User: The site on this Fur family transcriptional regulator, from Galactobacillus timonensis, poses a mixed problem. Lysines and an arginine spread positive charge over it, glutamates sit close by, and asparagines and a few greasy or aromatic side chains fill the gaps. A binder has to answer charge, polarity and shape at once. The sequence may be one domain of the protein.
Target: RTMKSSKYKQQILHYFEEAKDQRFSASRIYQQMQNDQININLVTVYRNLEKLCEENALIKTMDITGEEALYQYARKDHACMNHIHLYCRRCGRIIHLSDSEMQDLSSFLIKTHGFHLECAHSMLVGLCETCAKEEGEIK
The starting binder is an antibody Fv, a heavy and a light variable domain.
Starting binder: VH: DVQLQESGPGLVKPSQSLSLTCTVTGYPISDEDNENWIRQFPGNKLEWMGYIGYDGKTYYNPSLKSRISITRDTSKNQFFLQLNSVTTEDTATYYCAIEIRTDDYWGQGTLVTVSA VL: DIVLTQSPTIMSVSPGEKVTLTCSASSSDDFAEMYWYQQKPGSSPKVWIYSDSNLASGVPARFSGSGSGTSYSLTISSMEAEDAASYFCLQELNNIRTFGGGTKLELK

Predicted complex (target, then binder):
């Protein structure tokens, strides 16, 4: 069976393809679909998001409070599945570490603290360079 | 945990209105959910009668046309079914159900008999 | 109006056998989504498969859903006693939901 069985699923995936670096809640996707005059109910949005995660087209994470599920595009040409993500708390940008950066970070933590990162359960929260300049944290 | 209970009269006369209440515990209704009424006829056929979404929009089975109304009262954590101009063909077990994200929760069902 | 046809009305299957339940819709639409509900005697229905092929929470991995257009199926790779139940397909289109007539799956 092709991945094109439902136009809802295809349209939802399209929103993520256009914003691969961002995370969206189900309610944000619902709002976008209403703005595009696609009359879908929120439960159906949730069900389609979960289907896209099952198909490995999206990745599901939790917000920093652990209270809300957030979804983002699963980038196939980046090794993000076993990589920690950097999340900007101000603009919502997700920054992906390269393989070498991730290896260096993991090795440092193992060497200095004996600590084994579990990337699928980990995210670092901070400010991207642009947002840090805007808040006066750096020049 | 989420629990639903149907209540209302079990016997209704033809041409009158059927009114049912669903009382929900363990989840605040209209918080990212759909509140539904479903009935099951003798012979086990199911009919999805309609639902009200968290945004307040209602959607009804066309076979019920303008006979059906679904409403809610979030302060009591209840939602309601009204079916007007009933006939003996409306005799069924009526279920309320709530859909939360990808899960569903159903009441036990209440038999409503339409008989003179 | 959409009609969903499930045949046969009753199907008897031996333990360990593969089961395929079918559902045929009278028309198709790119926005239509198919669901399956399981109902055991004396209990209310419960969503079993949503969005054509996704298993609901707690549904065993031996279940799968497939299909497109007007032809859909629910498959059990190896029948178990606990799978004996009535199964209903449902189509959601433009927020309107229509049930099929159901198939009662019995253990032989």
């Amino acid at each position: 069976r092709t991945m094109k069985s439902s136009k809802y699923k295809q349209q939802i995936l399209h929103y993520f393809e256009e914003a691969k670096d961002q995370r969206f809640s189900a309610s944000r996707i619902y709002q976008q679909m209403q703005n595009d005059q696609i009359n879908i109910n929120l439960v159906t949005v949730y069900r389609n998001l979960e289907k896209l995660c099952e198909e490995n087209a999206l990745i599901k994470t939790m917000d920093i409070t652990g209270e809300e599920a957030l979804y983002q595009y699963a980038r196939k040409d980046h090794a993000c599945m076993n990589h920690i993500h950097l999340y900007c708390r101000r603009c919502g940008r997700i920054i992906h570490l390269s393989d070498s950066e991730m290896q260096d970070l993991s090795s440092f933590l193992i060497k200095t603290h004996g600590f084994h990162l579990e990337c699928a359960h980990s995210m670092l929260v901070g400010l991207c360079e642009t947002c840090a300049k805007e808040e006066g944290e750096i020049k | 945990d989420v629990q639903l209970q149907e209540s209302g009269p079990g016997l209704v006369k033809p041409s009158q209105s059927l009114s049912l209440t669903c009382t929900v515990t363990g989840y605040p209704i209209s918080d990212e959910d759909n509140e539904n009424w479903i009935r099951q006829f003798p012979g086990n056929k199911l009919e999805w009668m309609g639902y009200i979404g968290y945004d307040g929009k209602t959607y009804y089975n066309p076979s019920l046309k303008s006979r059906i109304s679904i409403t809610r009262d979030t302060s009591k954590n209840q939602f309601f079914l009204q079916l007007n101009s009933v006939t003996t063909e409306d005799t069924a077990t009526y279920y309320c159900a709530i859909e939360i994200r990808t899960d569903d929760y159903w009441g036990q069902g209440t038999l409503v008999t339409v008989s003179a | 109006d959409i009609v969903l046809t499930q045949s046969p009305t009753i199907m008897s299957v031996s333990p360990g056998e593969k089961v395929t339940l079918t559902c045929s819709a009278s028309s198709s639409d790119d926005f239509a989504e198919m669901y399956w509900y399981q109902q055991k005697p004396g209990s209310s229905p419960k969503v079993w498969i949503y969005s054509d092929s996704n298993l609901a929470s707690g549904v065993p991995a031996r279940f799968s859903g497939s299909g497109s257009g007007t032809s859909y199926s629910l498959t059990i790779s190896s029948m178990e006693a606990e799978d004996a139940a009535s199964y209903f397909c449902l189509q959601e289109l433009n927020n309107i939901r229509t049930f099929g007539g159901g198939t009662k799956l019995e253990l032989k």
What holds it in place?

Model: Count residues sequentially along each chain; H: and L: mark the binder, and residues without a prefix are the target's. In the starting model, H:Glu99 forms a salt bridge with Arg47, H:Tyr54 rests on Tyr30 and Leu42, and H:Asn34 and L:Asn95 hydrogen-bond to Asn41. On the light chain, L:Phe31 covers Lys7 and Tyr8. Nothing here was measured in a laboratory: structures and binding effects alike are computed predictions.

User: First step: histidine in place of L:Arg97. The arginine lies near target Arg47, like charge facing like. True or false: this change would cost the binder some of its predicted binding?

Model: False; predicted binding is retained, at about the same level, and the parent sequence stays as it is. The histidine has no steady target contact, while L:Glu33 now touches Thr44 and L:Asn95 hydrogen-bonds to Asn39. The nearby like charges probably cost little, since removing one brings no clear benefit.

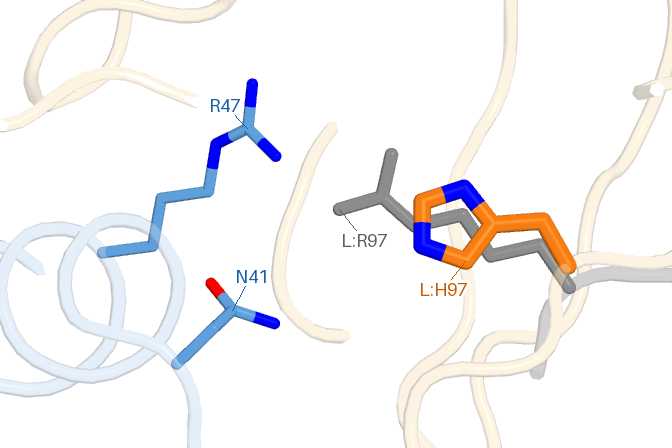
Close-up of histidine in place of L:Arg97, with the old side chain gray, the new one orange, and target residues Asn41 and Arg47 blue. These views use one predicted model apiece and draw its polar contacts as dashes; the text follows the consensus of the predictions, so the two can differ.

User: Next, tyrosine in place of H:Glu99, which lies against Val43 and forms the salt bridge with Arg47. Does it improve predicted binding to the target?

Model: No, it makes predicted binding far worse, so the parent sequence is kept. The model can't place the tyrosine reliably, so there are no new contacts to read. The likely reason is charge: tyrosine has no negative charge to offer Arg47.

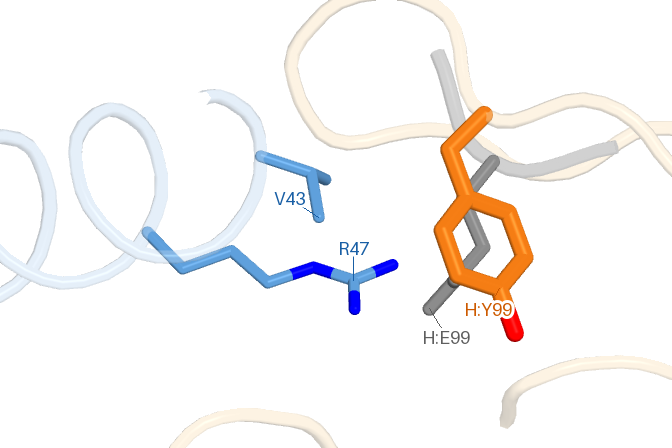
Close-up of tyrosine in place of H:Glu99, with target residues Val43 and Arg47.

User: Now glutamine in place of H:Tyr54, the aromatic side chain resting on Tyr30 and Leu42. Could this weaken the predicted interaction?

Model: Unlikely; it is predicted to strengthen it, by a plain margin, and the glutamine version becomes the parent sequence. Glutamine still touches Tyr30 and Leu42. Elsewhere, the backbone of H:Thr102 gains a hydrogen bond to Arg47 and L:Tyr72 reaches Lys4, but H:Glu32 and H:Asp55 lose hydrogen bonds to Tyr46 and Tyr30. With gains and losses mixed, the contacts don't settle why it does better. They do suggest that an aromatic ring isn't essential here.

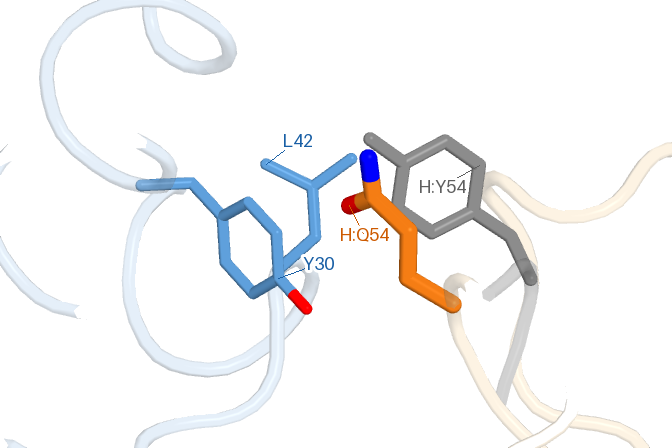
Close-up of glutamine in place of H:Tyr54, with target residues Tyr30 and Leu42.

User: Glutamic acid in place of H:Asp103 keeps the charge and adds length. The aspartate only grazes Arg47. True or false: the change would cost some predicted binding?

Model: False; predicted binding holds roughly level, and the parent sequence doesn't change. The glutamate also makes only marginal contact with Arg47. A side chain at the edge of the interface, with its charge unchanged, probably has little influence either way.

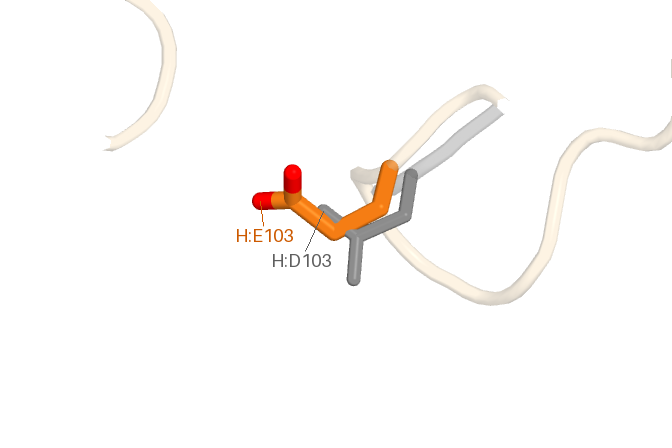
Close-up of glutamic acid in place of H:Asp103, where no target residue is close enough to be drawn.

User: Two changes together: leucine in place of H:Arg101, which lies against Tyr46, and phenylalanine in place of L:Asp30, which touches Lys7 and shares a backbone-to-backbone hydrogen bond with it. Does the pair improve predicted binding?

Model: No, the computed result is far worse, and the parent sequence stands. Neither new side chain gets a trustworthy position. Both changes swap a charged residue for a greasy one, which may suit this polar, charged surface poorly. Because they were made together, the loss can't be assigned to either one.

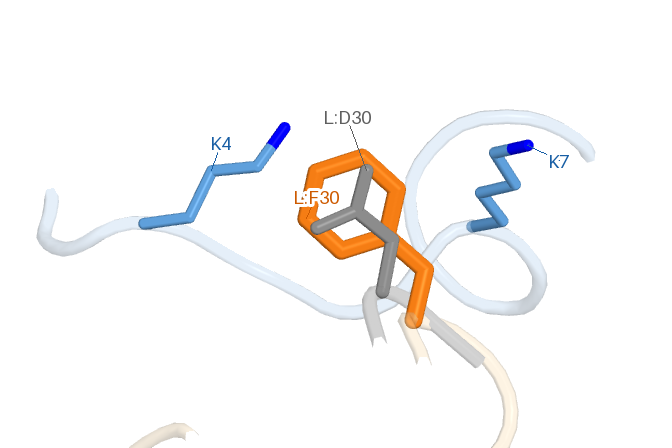
Close-up of phenylalanine in place of L:Asp30, with target residues Lys4 and Lys7.

User: Another pair: phenylalanine in place of H:Asn34 and proline in place of H:Tyr51. Both old residues hydrogen-bond to Asn41; the asparagine also touches Val43. Could this weaken the predicted interaction?

Model: Yes, it likely weakens it, and by a large amount; the parent sequence is retained. The prediction gives no dependable placement for either residue. Neither new side chain can hydrogen-bond, so Asn41 probably loses two polar partners. How much each change contributes is still open.

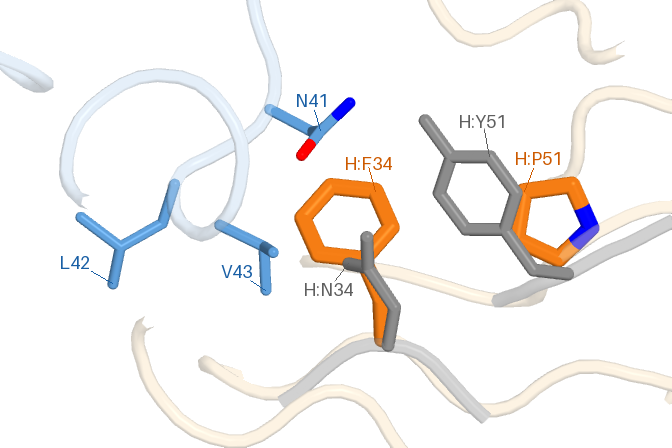
Close-up of phenylalanine in place of H:Asn34 and proline in place of H:Tyr51, laid onto the earlier design's pose, with target residues Asn41, Leu42 and Val43.

User: On the light chain, lysine in place of L:Asp52 reverses a charge. The aspartate forms a salt bridge with Lys4. True or false: this would cost some predicted binding?

Model: False; predicted binding is about the same, and the parent sequence carries on unaltered. The new lysine hydrogen-bonds to the backbone of Lys4, although L:Tyr72 loses its contact with that residue. That new bond may offset the lost salt bridge.

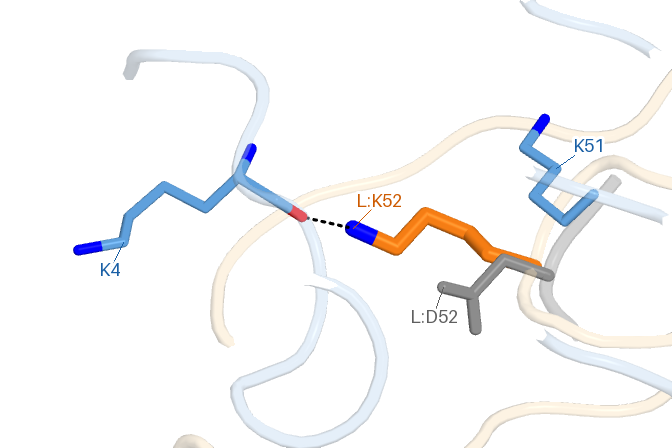
Close-up of lysine in place of L:Asp52, with target residues Lys4 and Lys51.

User: Take phenylalanine in place of H:Asn34 by itself, leaving H:Tyr51 alone. The asparagine's partners are still Asn41 and Val43. Does this improve predicted binding?

Model: No, it is again far worse in the predictions, and the parent sequence remains. The phenylalanine can't be positioned with confidence. This change is enough on its own to produce a large predicted loss, probably because a bulky, nonpolar ring can't replace the hydrogen bond to Asn41. The effect of proline at H:51 is still unknown.

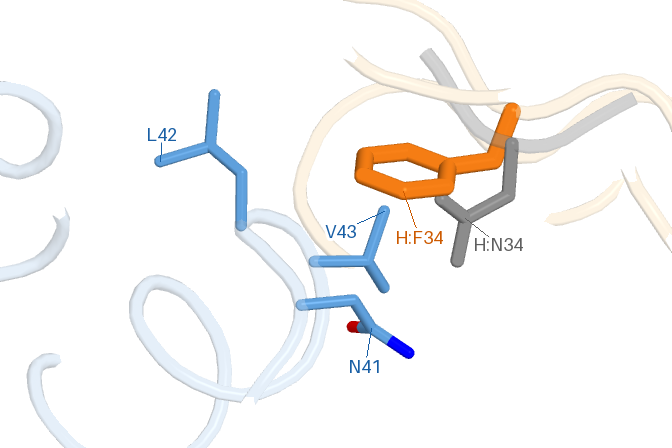
Close-up of phenylalanine alone in place of H:Asn34, with target residues Asn41, Leu42 and Val43.

User: Aspartic acid in place of L:Phe31, then. The phenylalanine covers Lys7 and Tyr8, and the new acid would sit beside a lysine. Could it weaken the predicted interaction?

Model: Yes, it likely weakens it, by a plain margin, so the parent sequence is kept. The aspartate touches Lys7 and hydrogen-bonds to its backbone, but contact with Tyr8 is gone. L:Asp30 also loses its contacts with Lys7, and H:Thr102 its hydrogen bond to Arg47. A small acid probably can't replace the aromatic surface that covered Tyr8.

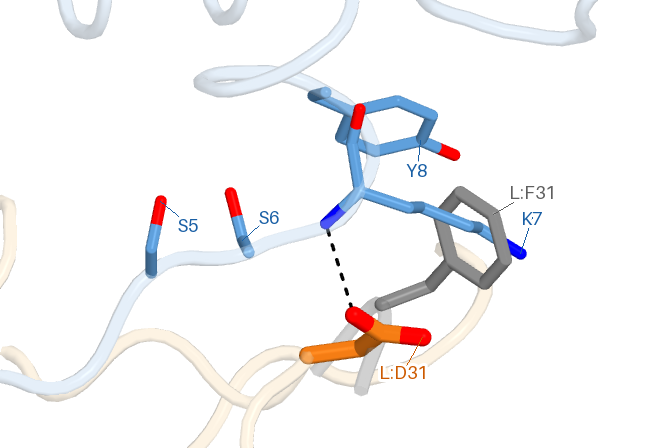
Close-up of aspartic acid in place of L:Phe31, with target residues Ser5, Ser6, Lys7 and Tyr8.

User: Threonine in place of L:Asn54, which touches Lys51 and hydrogen-bonds to Glu54. True or false: the change would cost some predicted binding?

Model: False; the binder gains predicted binding, plainly, and the threonine version becomes the parent sequence. Threonine keeps the hydrogen bond to Glu54 and now rests against that residue. It gives up Lys51, which L:Ser51 now touches. A compact side chain that is part polar, part greasy may simply fit better beside Glu54.

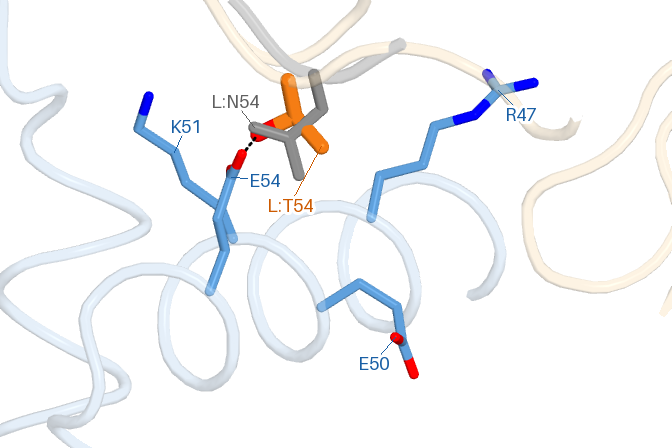
Close-up of threonine in place of L:Asn54, with target residues Arg47, Glu50, Lys51 and Glu54.

User: Back to H:Glu99, with its salt bridge to Arg47 and its contact with Val43. Does isoleucine in its place improve predicted binding?

Model: No, it makes predicted binding far worse, and the parent sequence holds. The isoleucine has no reliable modelled position. It might have suited Val43, but it has no charge for Arg47, the same shortcoming as tyrosine at this position.

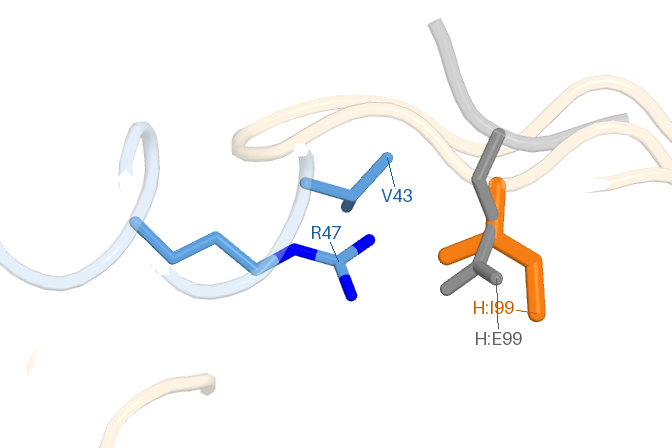
Close-up of isoleucine in place of H:Glu99, laid onto the earlier design's pose, with target residues Val43 and Arg47.

User: Tyrosine in place of L:Asn95 would add an aromatic ring where the asparagine hydrogen-bonds to Asn41 and to the backbone of Asn39. Could this weaken the predicted interaction?

Model: Yes, it likely does, plainly, and the parent sequence stays put. The tyrosine has plenty of contacts: it touches Asn39, Ile40 and Asn41 and hydrogen-bonds to the backbone of Ile40. Meanwhile H:Asn34, H:Lys57 and H:Tyr59 lose hydrogen bonds to Asn41, Gln34 and Asn39. The larger side chain probably disturbs its neighbors more than its own contacts repay.

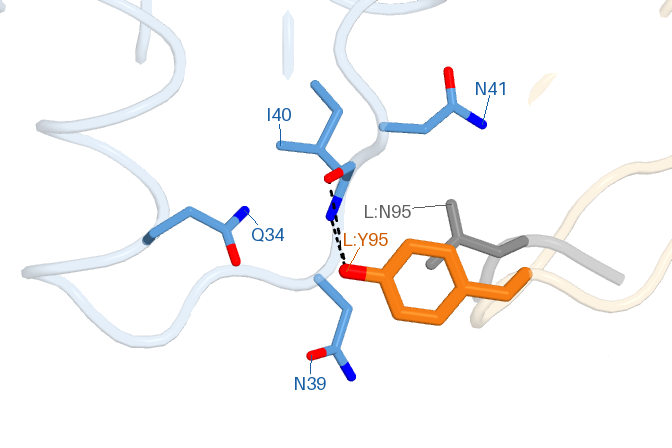
Close-up of tyrosine in place of L:Asn95, with target residues Gln34, Asn39, Ile40 and Asn41.

User: Glutamic acid in place of L:Asp52 is gentler than the earlier lysine. The aspartate's partner is Lys4, through a salt bridge. True or false: this would cost some predicted binding?

Model: False; predicted binding is retained at about the same level, with no new parent sequence. The glutamate makes only marginal contact with Lys4, while L:Glu33 now touches Thr44. The salt bridge to Lys4 probably contributes little.

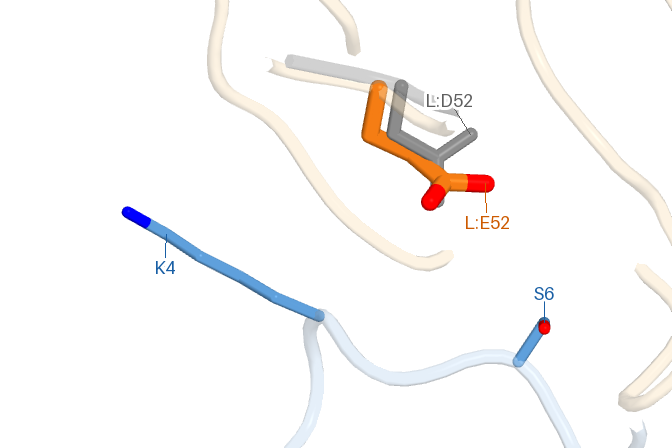
Close-up of glutamic acid in place of L:Asp52, with target residues Lys4 and Ser6.

User: Combine that same glutamic acid at L:52 with tryptophan in place of L:Phe31, which covers Lys7 and Tyr8. Does the pair improve predicted binding?

Model: Yes, plainly, and the double change becomes the parent sequence. Tryptophan keeps Lys7 and Tyr8 and adds Ile38. L:Glu52 now forms a salt bridge with Lys51, and L:Glu33 touches Thr44. Since the glutamate alone was neutral, the larger aromatic surface probably matters, but tryptophan wasn't tried alone, so the two may depend on each other.

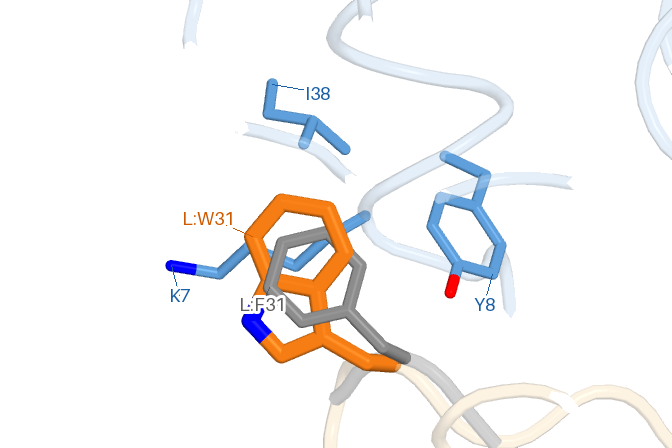
Close-up of tryptophan in place of L:Phe31, with target residues Lys7, Tyr8 and Ile38.

User: Aspartic acid in place of L:Glu33 keeps the charge but shortens the side chain. The glutamate hydrogen-bonds to Ser6 and Asn48 and touches Tyr8 and Thr44. Could this weaken the predicted interaction?

Model: Yes, it likely weakens it, plainly, and the parent sequence is unchanged. Both hydrogen bonds survive, and L:Asn95 gains one to the backbone of Asn41, but contact with Tyr8 and Thr44 disappears. The shorter side chain probably can't fill the same space.

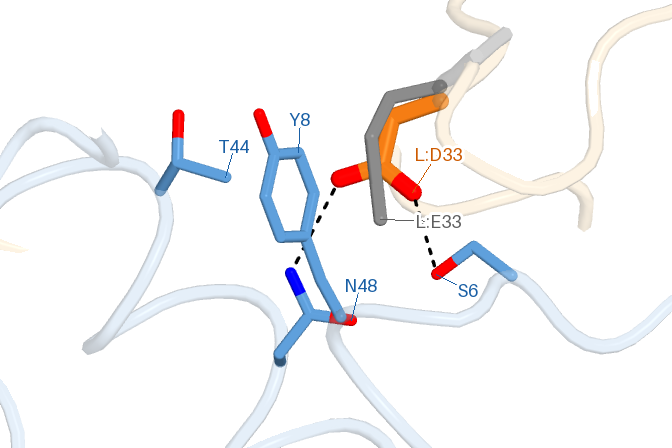
Close-up of aspartic acid in place of L:Glu33, with target residues Ser6, Tyr8, Thr44 and Asn48.

User: Which sequence comes out best overall?

Model: The one with H:Gln54, L:Thr54, L:Trp31 and L:Glu52. It is predicted to bind far better than the starting binder, though its modelled interface is only moderately confident and real binding is unknown.
Best design: VH: DVQLQESGPGLVKPSQSLSLTCTVTGYPISDEDNENWIRQFPGNKLEWMGYIGQDGKTYYNPSLKSRISITRDTSKNQFFLQLNSVTTEDTATYYCAIEIRTDDYWGQGTLVTVSA VL: DIVLTQSPTIMSVSPGEKVTLTCSASSSDDWAEMYWYQQKPGSSPKVWIYSESTLASGVPARFSGSGSGTSYSLTISSMEAEDAASYFCLQELNNIRTFGGGTKLELK

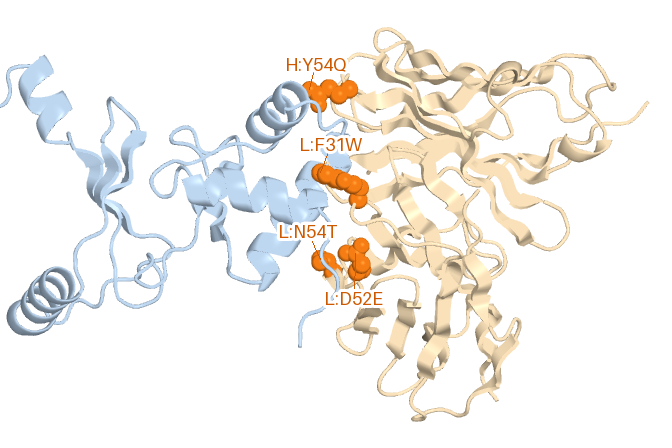
The whole final complex, with the target pale blue, the binder pale orange, and the side chains that differ from the start shown as orange spheres.

User: So what does this target want from a binder?

Model: The predictions favor a negative charge at H:99, facing Arg47; both uncharged replacements do far worse. They favor a small polar side chain at H:34 for Asn41, and argue against phenylalanine there. At L:95, asparagine does better than bulky tyrosine, even though tyrosine makes many contacts of its own.

At L:31 they favor a broad aromatic side chain over Lys7 and Tyr8. Tryptophan looks best, with the caveat that it arrived alongside L:Glu52, while aspartate does worse. L:33 wants glutamate's length as well as its charge. Glutamine at H:54 and threonine at L:54 each do better than the residue they replaced.

L:52, L:97 and H:103 tolerate the single changes tried, so they offer freedom more than grip. Avoid trading polar or charged contacts for greasy bulk: the leucine and phenylalanine pair at H:101 and L:30 also fares very badly, though neither can be blamed alone. And don't judge a change by its own new contacts without checking what its neighbors lose.